The starting design was a 93-residue, three-helix minibinder set against a cyclase/dehydrase from Salinisphaera. Helices 1 and 3 made most of the contact, covering tryptophan-bearing loops of the target and the adjoining strand and helix.

Target sequence: MAPVVVFGLLHGAVAQAATVEHLTVSRDHKAYVVAARLRVDAPIGPVYAAATDFERLPDYTSMIESTRMIGNNELSSRMRLCVLWYCKTVRQVMRYRLTPRRRIDMTVVPGRGDLSAGQAHWRFAAAKDHATNLRFRARIVPGFWVPPLIGPWAVARALRQQVAATAAAIERLARRRAGLTDKSSS

Starting design: DELVRALRRILQALMEQLEREYNRGNVGGPAFMAIARRIIAIMMYLVERNPDEDDLRAIENFLRWLRENVDDPEFRAYVDEQLERVRRLRRRR

The predicted pose of the binder on its target:
């Protein structure tokens, strides 16, 4: 009786576990190269809409403290990245280009923040069972010293936690917008 | 728990001070070495109380970088001592 009840309670979250299927971080000279694959259990239209709602990003993850859309397809952001027990606040302005339901392309605007250079690319594809596959690639050059105690493995670990949180938030919002609300939402 | 949070705040400030010395080109200077000793002391205190493989790896990476980039013989001897402490803790894990 007791083992069955405990096991049954764990089954209640079956439908909406967004997953980070793969995440790597490497160094190439001063650049950090990030690659990730994600699966989100929601249709591509609502997923893309949630992902491009840039002023909502601080609600998805604590790593993003604030965002502001400014003219000329530019997104200003303030991020706090904590790795192990060291934290750095990073401000940047990125110019973005949107290809509906397929891509988000972003490039760092030089001289407007704490990154010397960078680009980030998201690709969206519909997957089986009304899910969405996301591919992410980024190449980022910090304009600040990265303490030598911080390696790519530590950055990958910290990012995996924040990317997972972001994916889960996008999934919840996308499912709500698609009418696939959680039964506990009453 | 309150002590650990306080030490982490001190570590954050010391790391920012070390960054300033690095940016000034003072790697291996007296201020840089003094700040680095304080950072190492706090990191070793924290990791000896609550050993964690990720923390030990990070500390070892930091110590090796210091050994490669600071020429002062007394400082290098200190770093070698701390490397041995880290390696002993990792063997116990």
């Amino acid at each position: 009786m007791a083992p069955v009840v405990v096991f049954g309670l764990l089954h209640g979250a079956v439908a909406q576990a967004a997953t980070v299927e793969h995440l790597t971080v490497s160094r190439d000279h001063k650049a950090y190269v990030v690659a990730a694959r994600l699966r989100v259990d929601a249709p591509i239209g609502p997923v893309y809409a949630a992902a491009t709602d840039f002023e909502r990003l601080p609600d998805y993850t604590s790593m993003i403290e604030s965002t502001r859309m400014i003219g000329n397809n530019e997104l200003s952001s303030r991020m706090r990245l904590c790795v192990l027990w060291y934290c750095k606040t990073v401000r940047q302005v990125m110019r973005y280009r949107l290809t509906p339901r397929r891509r988000i392309d972003m490039t760092v605007v030089p001289g407007r923040g704490d990154l010397s250079a960078g680009q980030a690319h998201w690709r969206f594809a519909a997957a089986k069972d009304h899910a969405t596959n996301l591919r992410f690639r980024a190449r980022i050059v910090p304009g600040f010293w990265v303490p030598p105690l911080i390696g790519p493995w530590a950055v990958a670990r910290a990012l995996r936690q924040q990317v997972a949180a972001t994916a889960a938030a996008i999934e919840r919002l996308a499912r709500r917008r698609a009418g696939l609300t959680d039964k506990s939402s009453s | 728990d309150e002590l650990v949070r306080a030490l982490r705040r001190i570590l954050q400030a010391l790391m920012e001070q070390l960054e300033r010395e690095y940016n000034r080109g003072n790697v291996g200077g007296p201020a840089f070495m003094a700040i680095a000793r304080r950072i190492i002391a706090i990191m070793m205190y924290l990791v000896e109380r609550n050993p964690d493989e990720d923390d030990l790896r990070a500390i070892e990476n930091f110590l090796r970088w210091l050994r490669e980039n600071v020429d002062d013989p007394e400082f290098r001897a200190y770093v070698d001592e701390q490397l041995e402490r880290v390696r002993r803790l990792r063997r116990r894990r």

The target's Trp85 lay among binder residues Arg8, Leu11, Met43, Asp55 and Ile59, while its Trp145 rested against Leu18, Glu19 and Tyr22 of helix 1. Helix 3 ran past the target's Pro148, Leu149, Trp153 and Arg157. All structures and outcomes here are predictions, with no binding measurements behind them. Each mutant was made from, and compared with, the best design so far, which I'll call the template.

The first mutant, R8P with Y22R, was computed to be strongly unfavorable. Arg8 had rested on the target's Trp85 and Tyr22 on its Trp145, and the mutant could not be placed reliably. Proline may have disrupted helix 1, and arginine may have been a poor substitute for a ring, but the effects could not be separated.

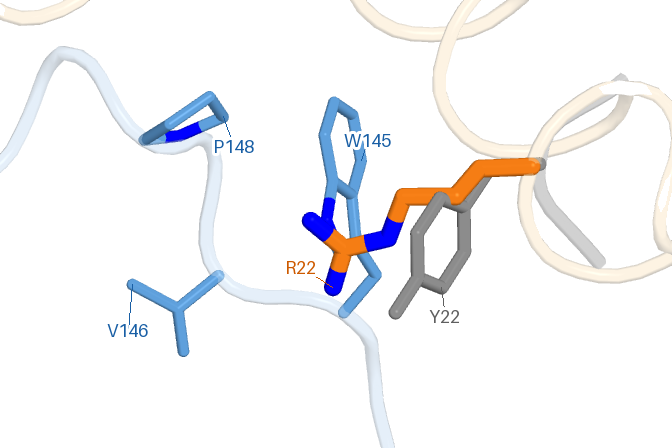
Y22R, overlaid on the template's pose near target Trp145 and Pro148, with the old side chain gray, the new one orange and target residues blue. Only one of the repeated predictions is pictured each time, with dashes for its possible hydrogen bonds; the description keeps to bonds found in a majority of the models.

A58G with N61L left the prediction about level. Glycine gave up alanine's packing against target Leu84 and Leu149, while Leu61 settled on target Ile150 and Trp153, where asparagine had made little contact. Gains and losses may have cancelled, and the template was kept.

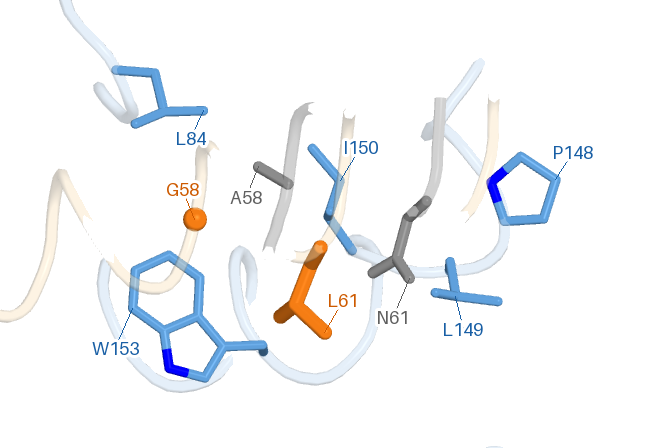
A58G and N61L with target Leu84, Leu149, Ile150 and Trp153.

Pairing L11N with M43I made no appreciable computed difference either. Asn11 traded leucine's packing on target Trp85 for a hydrogen bond to the neighboring Leu84 backbone, and isoleucine took over methionine's contact with Trp85. Neither mutation was carried forward.

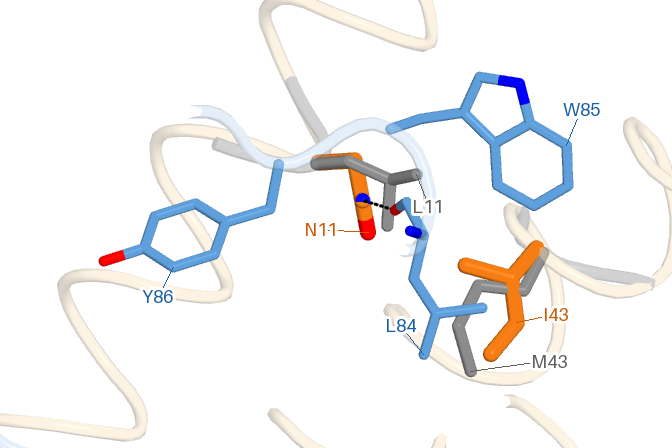
L11N and M43I near target Leu84 and Trp85, with the old binder overlaid on the new pose.

E19L plus M43F came out as highly unfavorable in the calculation. Glu19 had formed a salt bridge with target Lys88, and Met43 had touched target Trp85. No dependable binding mode emerged for the mutant. Leucine cannot pair with a lysine's charge, which is a plausible cause, though the rigid phenylalanine may have contributed.

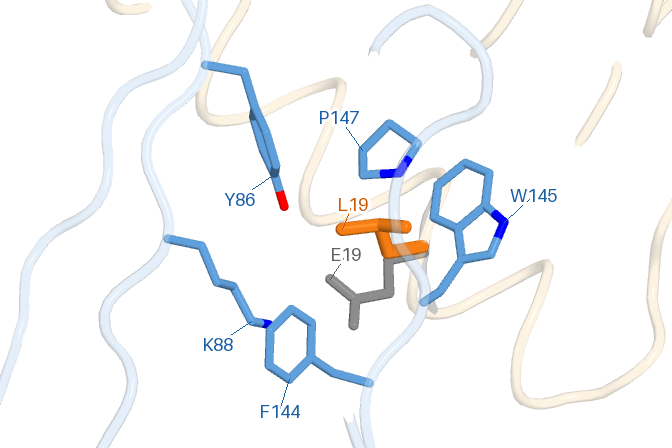
E19L, superimposed on the template's pose beside target Lys88 and Trp145.

For Q12Y with N23W, the computed effect was also very unfavorable. Gln12 had lain against target Tyr86 and Cys87 and hydrogen-bonded to the Cys87 backbone, whereas Asn23 had only grazed target Trp145. The mutant's placement was uncertain, so I can only suggest a lost hydrogen bond or too much added bulk.

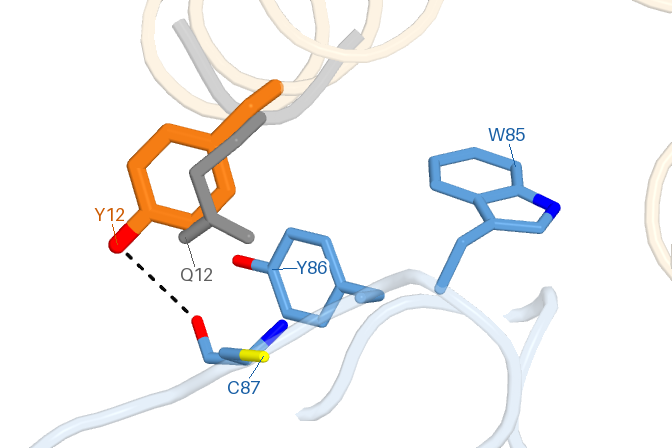
Q12Y with target Trp85, Tyr86 and Cys87.

Y22H, made alone, was computed to be favorable and became the template. Histidine kept the packing that tyrosine had made on target Trp145 and added a hydrogen bond to it. The smaller ring, with its polar nitrogens, probably helped by doing both jobs at once.

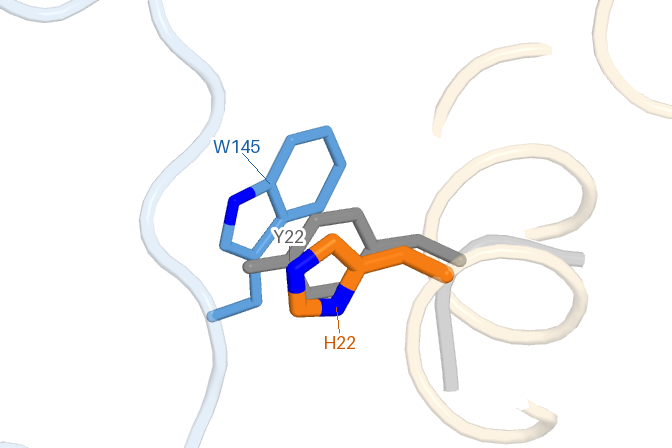
Y22H beside target Trp145.

Next came Q12L with A58F, which was predicted to be strongly unfavorable. No trustworthy complex was obtained. A leucine side chain cannot reproduce Gln12's hydrogen bond to the target's Cys87 backbone, and phenylalanine may have been too large for the spot where Ala58 met target Leu149 and Trp153. Either could account for the result.

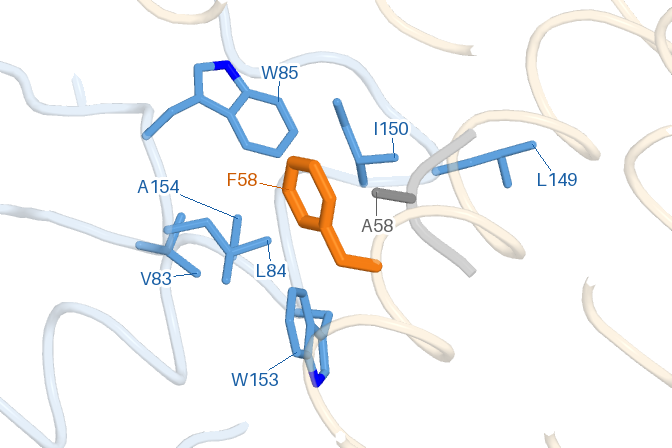
A58F among target Leu84, Trp85, Leu149 and Trp153.

The L11W and L18F mutant was computed to be unfavorable. Trp11 extended leucine's contact with target Trp85 to Tyr86 and Leu149, and Phe18 stayed on target Trp145 as leucine had. The contacts do not explain the setback, but touching more of the target was evidently not enough.

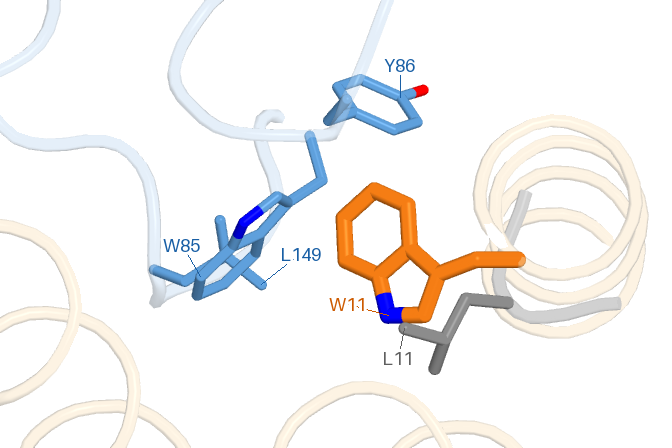
L11W with target Trp85, Tyr86 and Leu149.

Combining R8A with H22K gave a sharply unfavorable prediction. Arg8 had covered target Trp85, and His22 had both packed against and hydrogen-bonded to target Trp145; without them the binder found no convincing position. Like the first mutant, this one removed Arg8 while putting a flexible cation at position 22, so the blame remained unassigned.

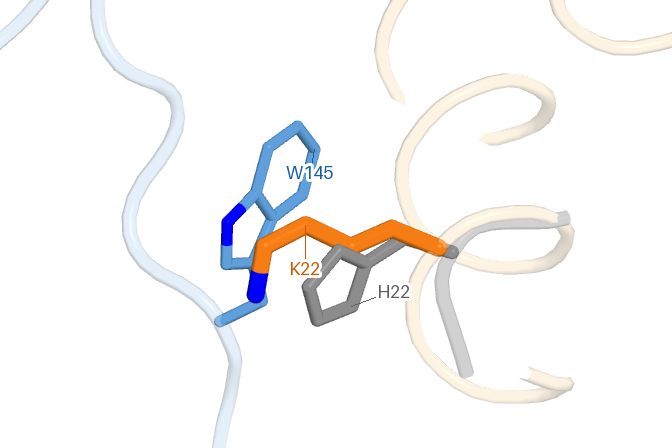
H22K, overlaid on the template's pose next to target Trp145.

On its own, W65M was computed to be unfavorable. The binder's Trp65 had spanned target Trp145 and Pro148, but methionine reached only Pro148. Binder Phe62 also came off Pro148, and Ala58 off target Trp153, suggesting that the broad indole ring had helped seat helix 3.

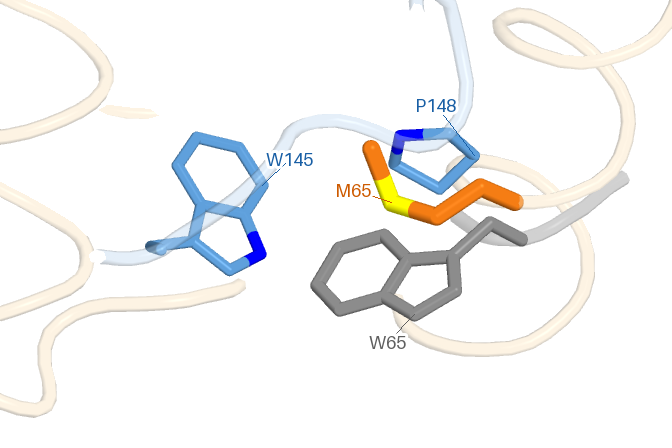
W65M with target Trp145 and Pro148.

The single mutation E19M was likewise unfavorable in the model. Methionine kept the contact with target Trp145 and added Tyr86 and Pro147, but the salt bridge to Lys88 was gone. Extra hydrophobic packing apparently did not repay the loss of the charge pair.

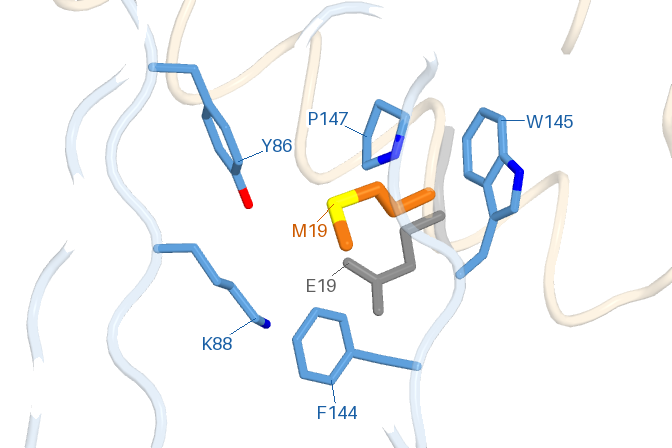
E19M among target Tyr86, Lys88, Trp145 and Pro147.

M15F together with D54L drew an unfavorable prediction. Phe15 retained methionine's contacts with target Tyr86 and Leu149 but missed Pro147. Leu54 still touched target Arg157, yet lacked aspartate's salt bridge to it and its packing on Trp153. Losses at either site could have been responsible.

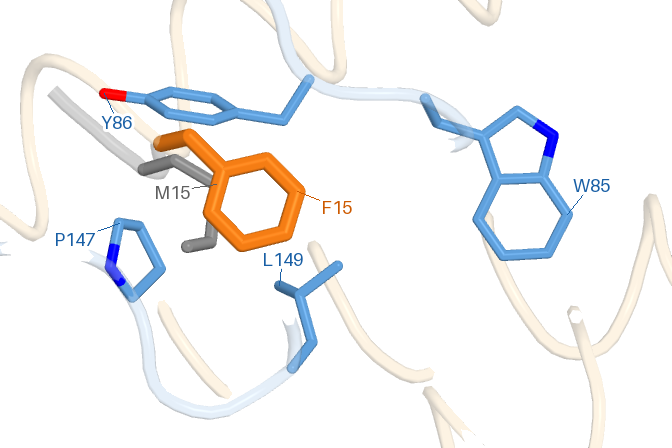
M15F with target Tyr86, Pro147 and Leu149.

L46F with N61R was computed to be favorable, and both mutations entered the template. Position 46 had no consistent target contact before or after. Where Asn61 had only brushed the target, arginine lay along its Pro148, Leu149 and Gly151 and hydrogen-bonded to the Pro148 backbone. That makes Arg61 the likelier contributor, despite the nearby positive charge of target Arg27, although it was never tested alone.

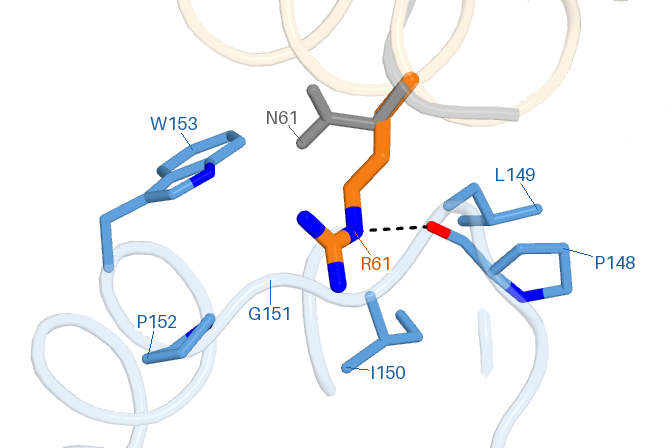
N61R beside target Pro148, Leu149, Gly151 and Trp153.

With D55E and A58G the computed change was again favorable, and this pair was carried forward too. The longer Glu55 packed on target Trp85, which aspartate had scarcely reached in the template, while Gly58 largely gave up contact with target Leu149. Elsewhere, binder Phe46 and Val47 met Trp85, and Asp52 formed a salt bridge with target Arg157. The binder may have settled differently, but A58G had earlier been part of a neutral pair, and neither mutation can take sole credit.

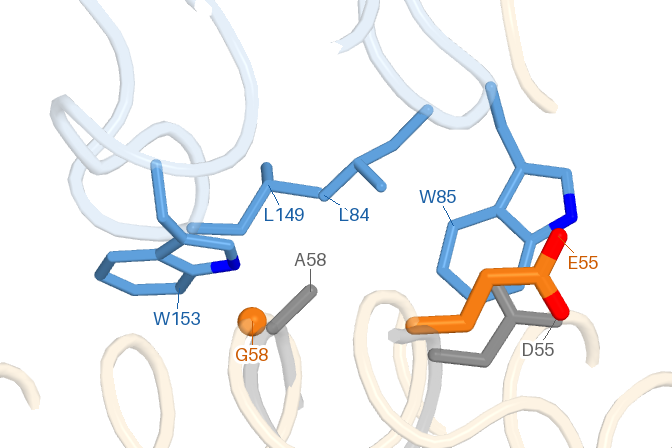
D55E and A58G with target Leu84, Trp85, Leu149 and Trp153.

E19F by itself was computed to be strongly unfavorable. In this template Glu19 hydrogen-bonded to target Tyr86 as well as pairing with Lys88, and phenylalanine preserved only the packing on Trp145. Together with the leucine and methionine mutants, this pointed to a need for the carboxylate.

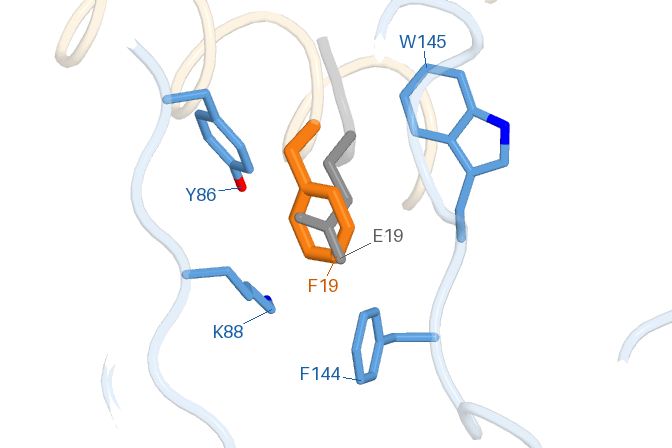
E19F near target Tyr86, Lys88 and Trp145.

M43Y with M44A was essentially neutral in the prediction, so the template stood. Tyrosine touched target Trp85 and Leu149 as methionine had, and position 44 made no lasting target contact either way. Binder Met15 and Ile39 gained contact with Trp85 while Phe46, Val47 and Glu55 lost it, which looked like an even exchange.

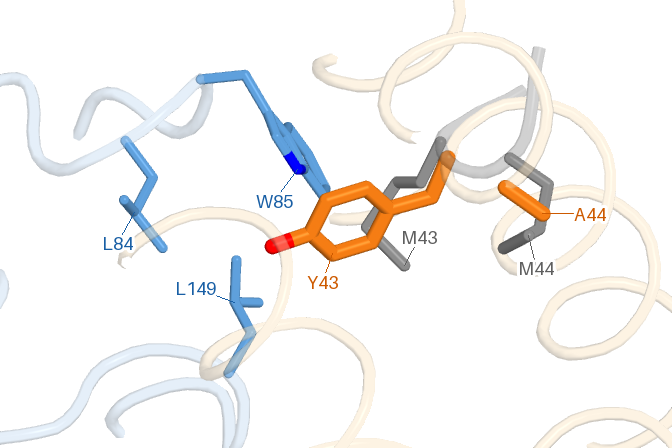
M43Y and M44A with target Leu84, Trp85 and Leu149.

The best design overall therefore carried Y22H, L46F, D55E, A58G and N61R. It was computed to be far more favorable than the start, with a confidently predicted interface.

Final design: DELVRALRRILQALMEQLEREHNRGNVGGPAFMAIARRIIAIMMYFVERNPDEDELRGIERFLRWLRENVDDPEFRAYVDEQLERVRRLRRRR

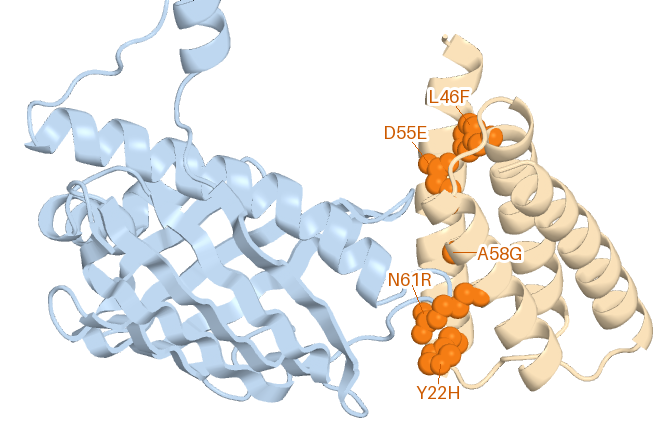
The whole final complex, with the target pale blue, the binder pale orange and side chains that differ from the start as orange spheres.

For this target, the predictions favored hydrophobic cover for its tryptophans, combined with well-placed polar groups. Binder Leu11, Met43, Phe46, Val47, Glu55 and Ile59 surrounded target Trp85, and positions 11 and 43 tolerated some substitution. The clearest preferences came from single mutations: glutamate at binder position 19 facing target Lys88, histidine at 22 against target Trp145, and tryptophan at 65 spanning target Trp145 and Pro148. Paired mutations gave more tentative support to Gln12 and Arg61 as partners for the target's backbone, Asp54 opposite target Arg157, and a small residue at position 58.

Above all, the predictions argued against replacing Glu19 with a hydrophobic side chain, even one that packed more widely. They also disfavored the combinations that put large aromatics at binder positions 11 and 18, replaced Gln12 while adding bulk elsewhere, or removed Arg8 while placing a long cation at position 22.